# Mutations in an antibody Fv directed at a Paraburkholderia antitoxin

The target is the antitoxin Xre/MbcA/ParS-like toxin-binding domain-containing protein from Paraburkholderia.

Target sequence: MAGLENYYAGDESWDNLEKLALKEYKDVPEVREISARLGENLGLACVIYATIGCGGAEWLDQKVPVLDDLRPLDCINDPVLIKRLREALMRFPV

Starting Fv, numbered sequentially along each chain: VH: EVQLVESGGGLVQPGGSLRLSCAASGFTLDTGASSWVRQAPGKGLEWVSVISLLKGTSYADSVKGRFTISRHNSKNTLYLQMNSLRAEDTAVYYCARSKGFETVWGQGTTVTVSS VL: DIVMTQSPSFLSASVGDRVTITCRASQGINIWVAWYQQKPGKAPKLLIYAADILQSGVPSRFSGSGSGTEFTLTISSLQPEDFATYYCQQTFRGDSPTFGQGTKLEIK

The two are predicted to dock like this:
């Protein structure tokens, strides 16, 4: 079955979410830790914190079923897998 | 432990108002998304309203203009203000909150709208 | 809103049976469906998310499948504690996460 990257809603949708998350969470202490672990990606760190909350830094090392059991950290240096991670974050249930 | 506890339900006449509360413990409501879902007696689940910091608020057509969802982070509490109540609003009202792909539900509070 | 239609509305089965409940979406929703179990007087319990991912703590006899517009929940060997009402919910549009009408499962 094709991975989530094939359903990715596109960069405009992602950039909108990232902008809102940055505005709200950029100064949260744990976000700094998440950003550093992502290679200084503050925008992605804010979206992760907005979605996961406290414990987002530990989540980066966890196998995530919707990512086909990859860790978030396994996704950040591959242009296909980053889309998989972004789509998952955009579709967290409410 | 993570819990959601609803309160504020009761008996109210048509046209009346009621405010439901959902108190969160073991986590904070300042991340993720929170919602109200209702269930009329003997009927299925109906989503009512959703709030998230990133995507704002939304409402089912049946309640739009009459109900208002809000969140007070300092009190760690979700609210549903219900105005212009109708008999068809009679239901058990649940609050629910998503953290990642996990969802926590309260046990519900009952609203009865009757003359 | 995206309409979710479940079938059947009622189902009666015996312990040990394989049970399948279907849910159809009024438009494509990719894999973004959840399945809930609800027992009388209780809040719904999440069983499956993202069409086929089992929630932690849910018995492995539960499974999900589907994509696009058609989705199924399967119980491979029905147990007495599985009598309940089951709901699908689309989570494709998180600002309007509609439910199916429910399937009441009775154990013979």
């Amino acid at each position: 079955m094709a991975g989530l990257e094939n359903y990715y809603a596109g960069d405009e949708s992602w950039d909108n979410l990232e902008k809102l998350a940055l505005k709200e969470y950029k100064d949260v202490p744990e976000v700094r830790e998440i950003s550093a672990r992502l290679g200084e990606n503050l925008g992605l760190a804010c979206v992760i914190y907005a979605t996961i909350g406290c414990g987002g830094a530990e989540w980066l090392d966890q196998k995530v079923p919707v990512l086909d059991d990859l860790r978030p950290l396994d996704c950040i240096n591959d242009p296909v897998l980053i889309k998989r991670l972004r789509e998952a974050l955009m579709r967290f249930p409410v | 432990e993570v819990q959601l506890v609803e309160s504020g339900g009761g008996l109210v006449q048509p046209g009346g108002s009621l405010r439901l509360s959902c108190a969160a413990s073991g986590f904070t409501l300042d991340t993720g998304a929170s919602s109200w879902v209702r269930q009329a007696p003997g009927k299925g689940l109906e989503w009512v309203s959703v709030i998230s910091l990133l995507k704002g608020t939304s409402y089912a057509d049946s309640v739009k203009g009459r109900f208002t969802i809000s969140r007070h982070n300092s009190k760690n509490t979700l609210y549903l203000q219900m105005n212009s109540l109708r008999a068809e609003d009679t239901a058990v009202y649940y609050c629910a909150r998503s953290k990642g792909f996990e969802t926590v539900w309260g046990q519900g509070t009952t609203v009865t709208v009757s003359s | 809103d995206i309409v979710m239609t479940q079938s059947p509305s009622f189902l009666s089965a015996s312990v040990g049976d394989r049970v399948t409940i279907t849910c159809r979406a009024s438009q494509g929703i990719n894999i973004w469906v959840a399945w809930y179990q609800q027992k009388p007087g209780k809040a719904p319990k999440l069983l499956i998310y993202a069409a086929d991912i089992l929630q932690s703590g849910v018995p492995s006899r539960f499974s999900g499948s589907g994509s696009g517009t058609e989705f199924t929940l399967t119980i491979s060997s029905l147990q007495p504690e599985d009598f309940a009402t089951y709901y699908c919910q689309q989570t494709f549009r998180g600002d309007s996460p509609t439910f199916g009408q429910g399937t009441k499962l009775e154990i013979k």

All structures and binding changes described here are computational predictions, not experimental observations.

1. The predicted consequence of heavy-chain T31F + F101L is greatly weakened binding. Originally, T31 in CDR-H1 rests against target Y25, Y49, A50 and G53, while F101 in CDR-H3 meets target V66, F92 and P93. The mutant has no reliable pose, so crowding at 31 and the loss of an aromatic ring at 101 are only possible explanations.

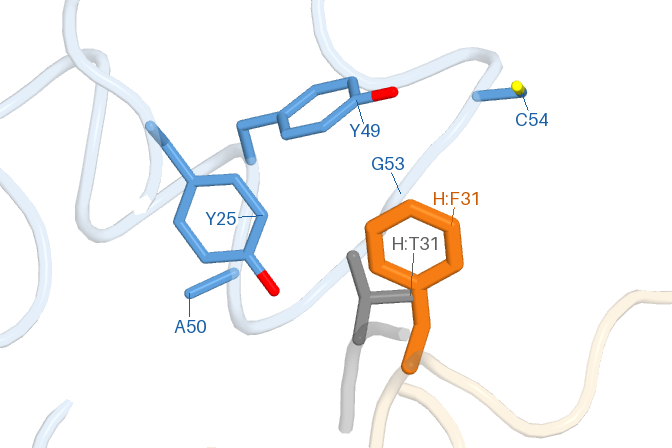
Heavy-chain T31F near target Y25, Y49, A50 and G53, with the old side chain gray, the new one orange and target residues blue. Only one of the repeated predictions is pictured each time, with dashes for its possible hydrogen bonds; the text follows the consensus of the predictions, so the two can differ.

2. In a word, the prediction for heavy-chain D30Q + G100L is neutral. Glutamine keeps the backbone hydrogen bond to target Y25. Leucine trades the glycine's main-chain bond with target T51 for packing against target I52, W59 and F92, a gain that may merely offset the loss.

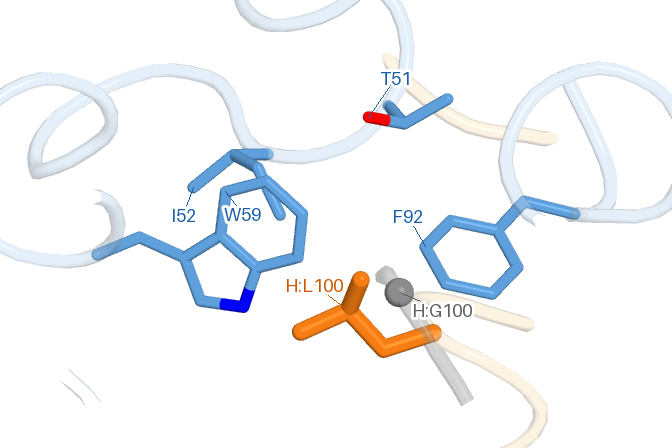
Heavy-chain G100L near target T51, I52, W59 and F92.

3. Applied to the best design so far, heavy-chain L54F + light-chain N30Y + Q89W is predicted to disfavor binding. F54 adds target V94 to the leucine's contacts with target L17 and A50, and Y30 reaches target L4 as well as Y7. W89 finds no stable partner, however, and heavy-chain F101 and light-chain T91 both lose target P93. The added bulk may disturb the fit around the target's C-terminus.

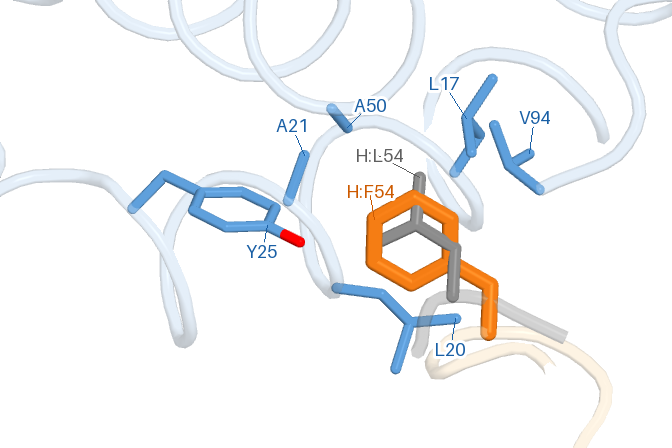
Heavy-chain L54F near target L17, A50 and V94.

4. Against the best design so far, heavy-chain L54Q + light-chain N30Y is predicted to leave binding about the same. Q54 in CDR-H2 keeps target L17 but gives up A50. Y30 in CDR-L1 stays on target Y7 and adds a hydrogen bond to the backbone of target A2. Both positions appear to allow some variation.

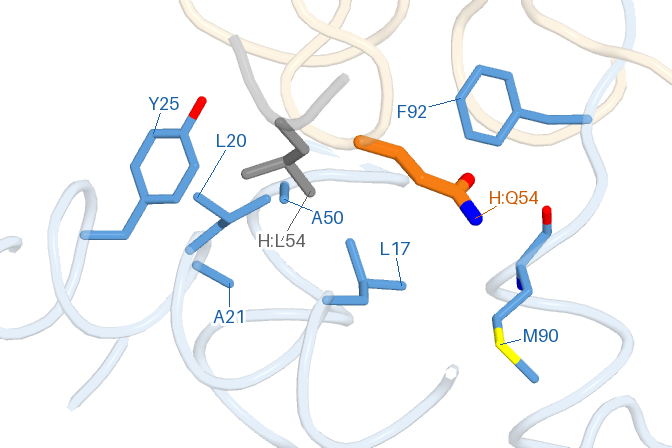
Heavy-chain L54Q near target L17, L20 and A50.

5. The predicted consequence of light-chain T91Y + G94E, both in CDR-L3, is strengthened binding. Where threonine touches only target P93, tyrosine lies against target R91, F92 and P93 and makes a backbone hydrogen bond to R91. E94 only grazes the target, though its charge suits the nearby arginine. Broader coverage of the C-terminal loop is the likely benefit, but neither mutation is tested alone. Both are carried forward.

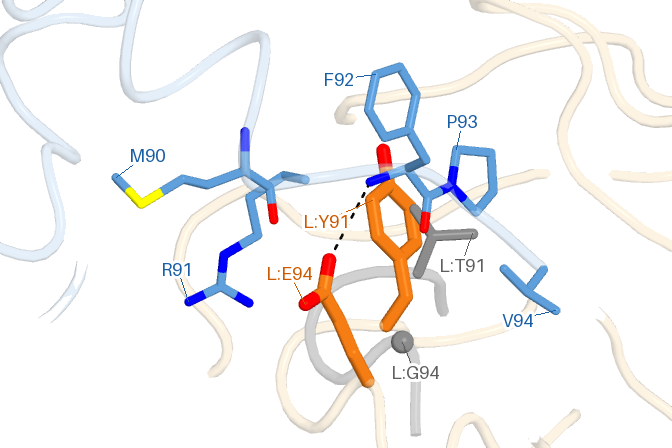
Light-chain T91Y + G94E near target R91, F92, P93 and V94.

6. Heavy-chain L53W + light-chain F92Y is, in a word, neutral in the prediction. Tryptophan extends the leucine's contact with target Y25 across L17, L20, A21 and A50, and Y92 keeps the backbone bond to target R91. Meanwhile heavy-chain S98 loses its hydrogen bond to target P93 and heavy-chain F101 leaves target F92, which may cancel the extra packing.

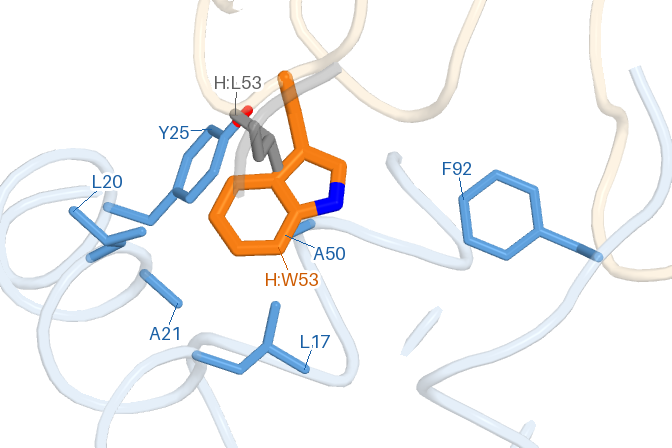
Heavy-chain L53W near target L17, L20, A21, Y25 and A50.

7. Applied to the best design so far, light-chain W32R + Y49F is predicted to be binding-neutral. Arginine gives up the tryptophan's contact with target L4, forms a salt bridge with target E87 and bonds to the backbone of target Y7, but sits beside the like-charged target R91. Framework F49 keeps target V66 and P93 and adds F92. Hydrogen bonds to the target's C-terminal loop are lost elsewhere, perhaps balancing these gains.

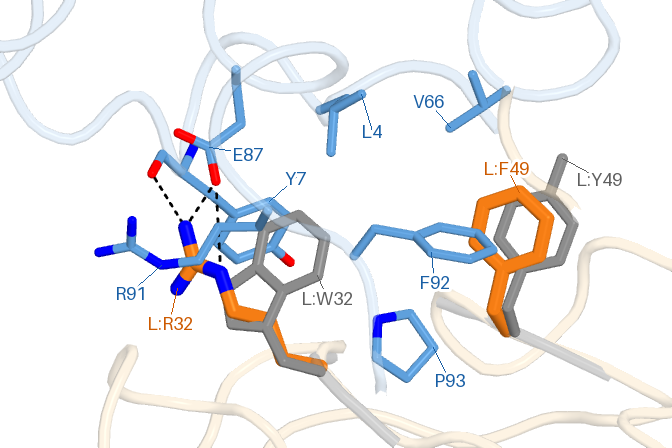
Light-chain W32R + Y49F near target Y7, V66, E87, R91, F92 and P93.

8. Against the best design so far, light-chain W32F + Y91E is predicted to give a much poorer binder, with no dependable pose. W32 had touched target L4, E87 and R91, and Y91 had covered target R91 to P93. Replacing that tyrosine with a charge beside nonpolar F92 and P93 of the target is a plausible cause, though W32F may contribute.

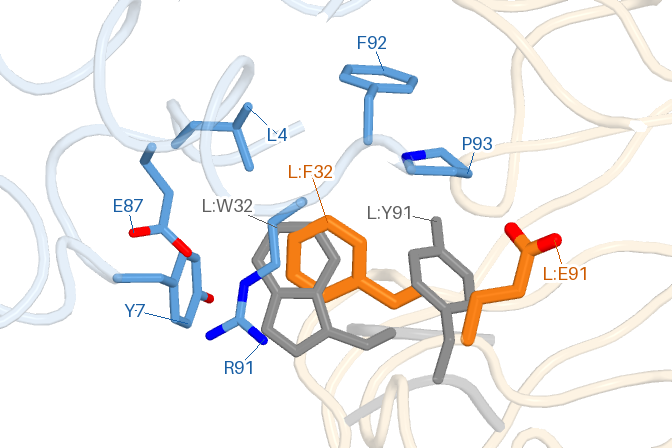
Light-chain W32F + Y91E near target L4, E87, R91, F92 and P93.

9. The predicted consequence of heavy-chain S98P + light-chain F92L is preserved binding. Proline retains the contact with target F92 but cannot donate the serine's hydrogen bond to target P93. Leucine keeps the bond to target R91, which uses the binder's backbone. Neither the serine hydroxyl nor the light-chain ring seems essential.

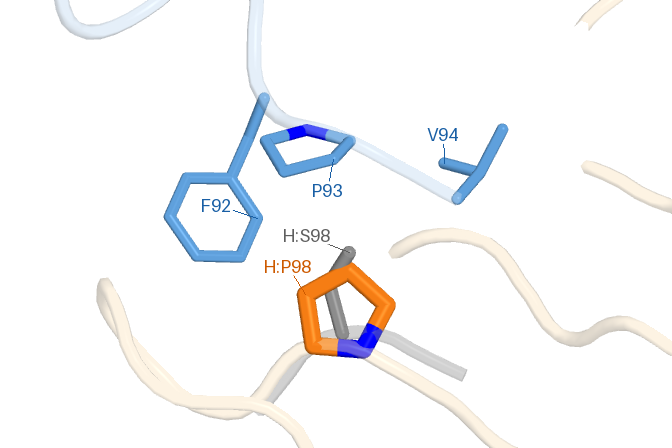
Heavy-chain S98P near target F92, P93 and V94.

10. In a word, the prediction for heavy-chain S98G + T103L, both in CDR-H3, is better. Glycine gives up the hydrogen bond to target P93 and most of the contact with F92. Leucine packs against target V94, where threonine only brushed P93, and heavy-chain S35 also reaches V94. The pair may make room for the target's nonpolar tail and enclose it more fully. Both mutations are retained.

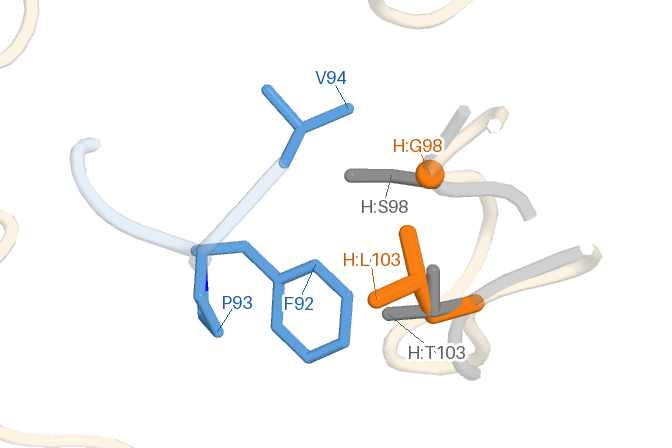
Heavy-chain S98G + T103L near target F92, P93 and V94.

11. Applied to the best design so far, heavy-chain T31L + L53I + light-chain Y49V is predicted to disfavor binding. L31 keeps target Y25 and A50 but loses the threonine's contacts with target Y49 and G53. I53 loses an already faint contact with target Y25, and V49 no longer reaches target V66. These losses seem to outweigh new contacts made by CDR-H3.

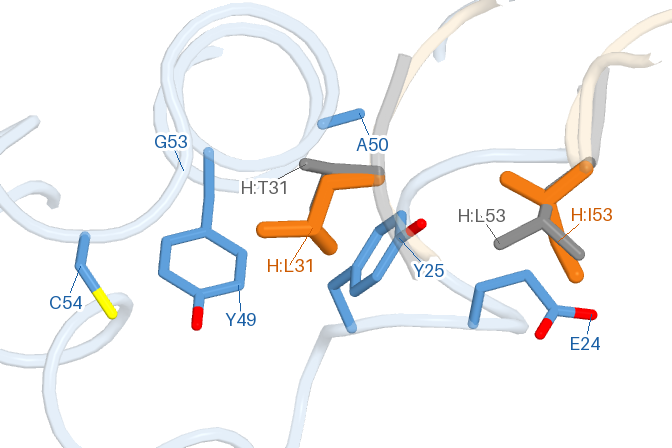
Heavy-chain T31L + L53I near target Y25, Y49, A50 and G53.

12. Against the best design so far, light-chain Y49H + I53E is predicted to give a far poorer binder. Histidine keeps the tyrosine's contacts with target V66, F92 and P93, although it is more polar. Glutamate in CDR-L2 keeps target V66, loses P65 and brings a negative charge close to target D68. Repulsion and added polarity on a nonpolar patch could both be responsible.

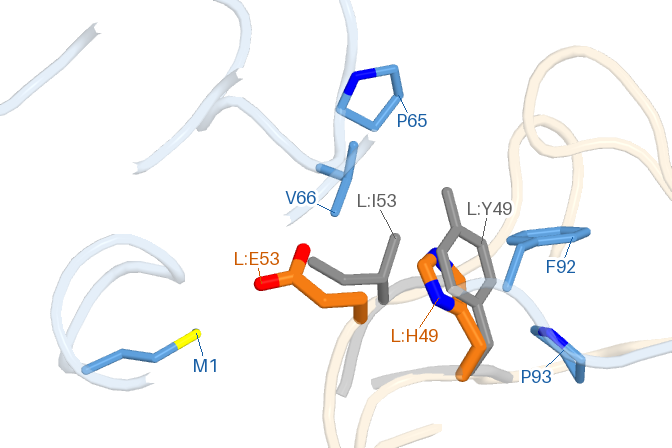
Light-chain Y49H + I53E near target P65, V66, F92 and P93.

13. The predicted consequence of heavy-chain G100Q + E102W + light-chain W32F is sharply weakened binding. Beforehand, G100 bonds to the backbone of target T51, E102 skims target F92, and W32 touches target L4, Y7, E87 and R91. No trustworthy pose emerges to explain the result. W32F also occurs in mutant 8, but is never tested alone.

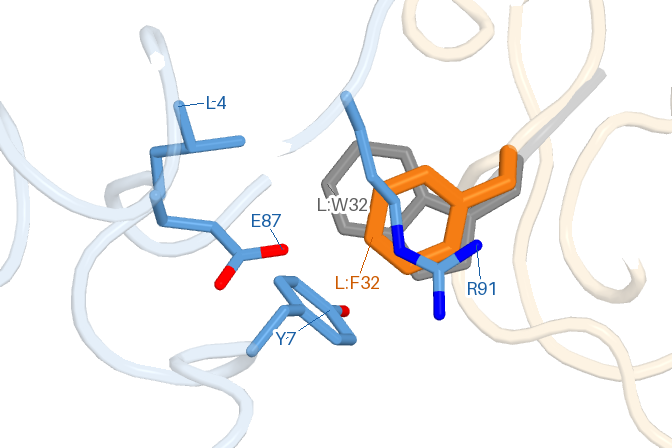
Light-chain W32F, laid onto the earlier design's pose, near target L4, Y7, E87 and R91.

14. Light-chain N30D + W32E + I53T is, in a word, better in the prediction. D30 still meets target Y7, and T53 keeps target P65 and V66. E32 sheds the tryptophan's contacts with target L4 and Y7 and stays against R91, although close to the like-charged E87. Heavy-chain L53 gains target L17, L20 and A21, while light-chain backbone bonds to target R91 disappear. Added negative charge near that arginine may help, but the contacts do not clearly explain the gain. All three mutations are kept.

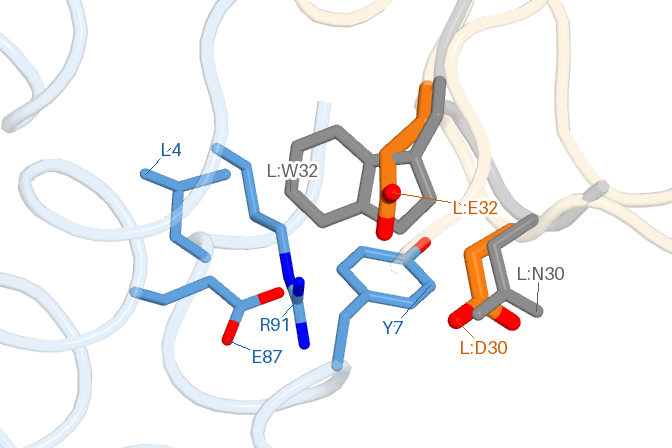
Light-chain W32E + N30D near target L4, Y7, E87 and R91.

15. Applied to the best design so far, heavy-chain L103I + light-chain D30Y is predicted to disfavor binding strongly. L103 by now touches target F92 and V94, whereas isoleucine keeps only V94. Y30 adds target G3 to its contact with Y7. The pose shifts, and although light-chain E32 gains a salt bridge with target R91, heavy-chain A33 and S35 lose V94. Since Y30 is tolerated in mutant 4, the branching of isoleucine is the likelier problem.

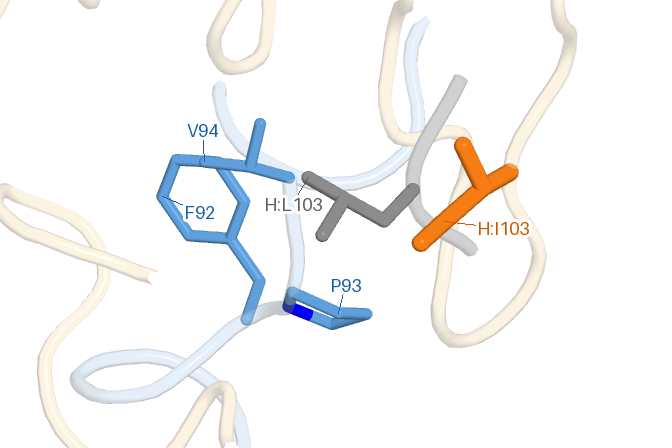
Heavy-chain L103I near target F92, P93 and V94.

16. Against the best design so far, heavy-chain L103P + light-chain Y91N is predicted to give a much poorer binder. The mutations shrink the leucine on target F92 and V94 and the tyrosine on target R91 to P93. No reliable pose remains, consistent with the C-terminal loop losing support from both chains.

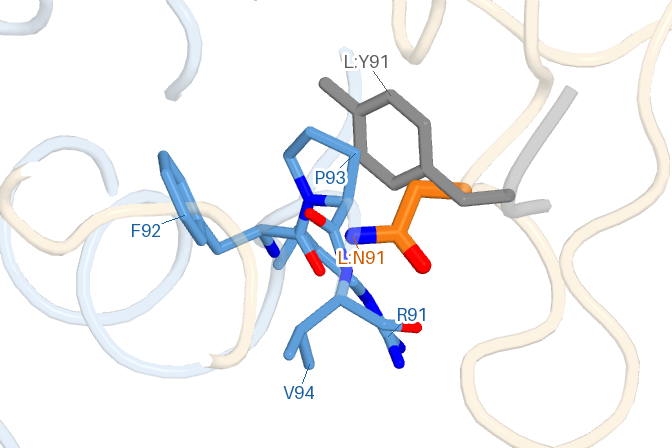
Light-chain Y91N, laid onto the earlier design's pose, near target R91, F92, P93 and V94.

17. The predicted consequence of heavy-chain S34R + S35T + light-chain I31F is greatly weakened binding. F31 spreads from target Y7 onto M1, L4 and R91. However, S35's contact with target V94 is lost, as is S34's faint one, and CDR-H3 loses contacts with target I52 and F92. The larger residues in CDR-H1 may distort the site that holds the tail.

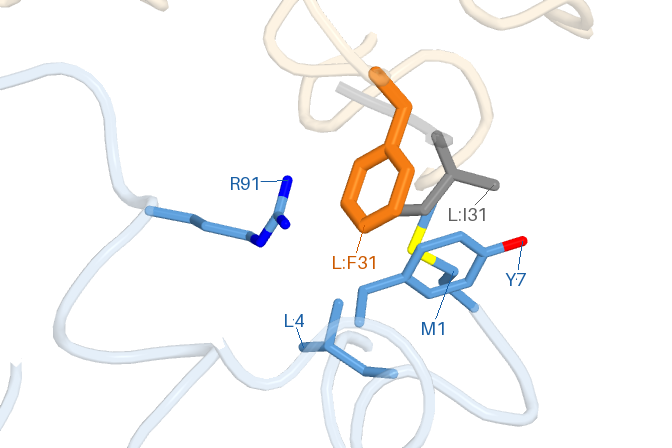
Light-chain I31F near target M1, L4, Y7 and R91.

18. In the prediction, heavy-chain L54Q + A96D is, in short, far worse. Q54 keeps target L17 and adds L20, while D96 loses the alanine's slight contact with target V94. Heavy-chain L53 also leaves target L17. Because L54Q is tolerated in mutant 4, suspicion falls on the charge introduced at the probably buried base of CDR-H3.

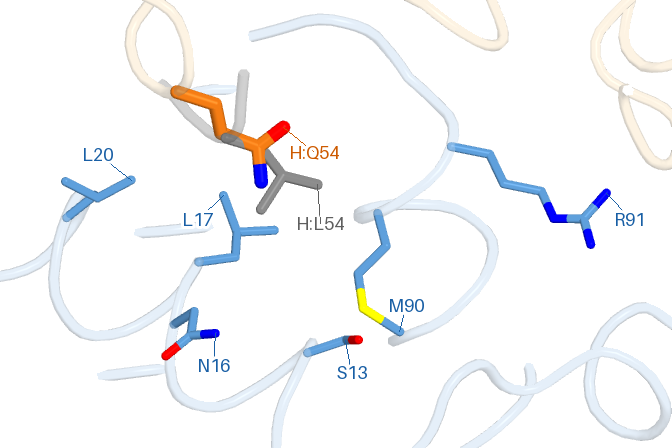
Heavy-chain L54Q near target L17 and L20.

The best design overall is mutant 14, which carries heavy-chain S98G + T103L and light-chain N30D + W32E + I53T + T91Y + G94E. It has a confidently modelled interface and is predicted to bind far better than the starting Fv.

Final sequence: VH: EVQLVESGGGLVQPGGSLRLSCAASGFTLDTGASSWVRQAPGKGLEWVSVISLLKGTSYADSVKGRFTISRHNSKNTLYLQMNSLRAEDTAVYYCARGKGFELVWGQGTTVTVSS VL: DIVMTQSPSFLSASVGDRVTITCRASQGIDIEVAWYQQKPGKAPKLLIYAADTLQSGVPSRFSGSGSGTEFTLTISSLQPEDFATYYCQQYFREDSPTFGQGTKLEIK

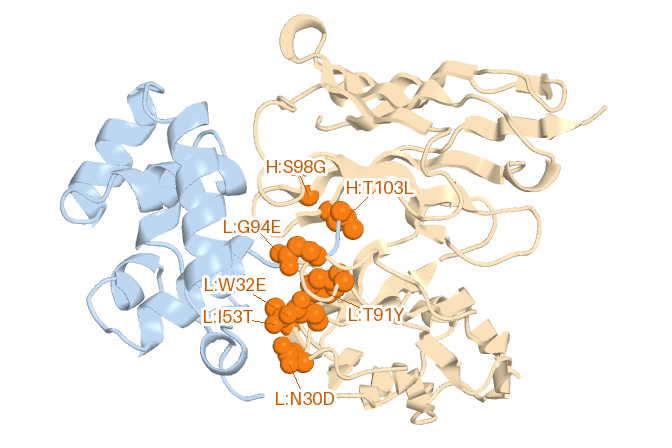
The final complex, with the target pale blue, the binder pale orange and side chains that differ from the start shown as orange spheres.

The predictions favor a binder that encloses the target's C-terminal R91 to V94. This means aromatic residues at light-chain 49 and 91 and heavy-chain 101, leucine at heavy-chain 103, and small residues at heavy-chain 33, 35 and 98. Acidic light-chain residues appear to suit target R91, which forms a salt bridge with E94 in the final model.

On the target's helices, the favored arrangement keeps a compact threonine at heavy-chain 31, backbone bonds from heavy-chain D30, G32 and G100 to target Y25, A50 and T51, and a nonpolar heavy-chain 53 against target L17, L20 and A21. Light-chain 53 is best left uncharged over target P65 and V66.

The predictions argue against negative charge near target D68 or at heavy-chain 96, larger residues at heavy-chain 31, 34 and 35, and replacing light-chain Y91 or heavy-chain L103. Because every mutant combines mutations, these preferences remain inferences.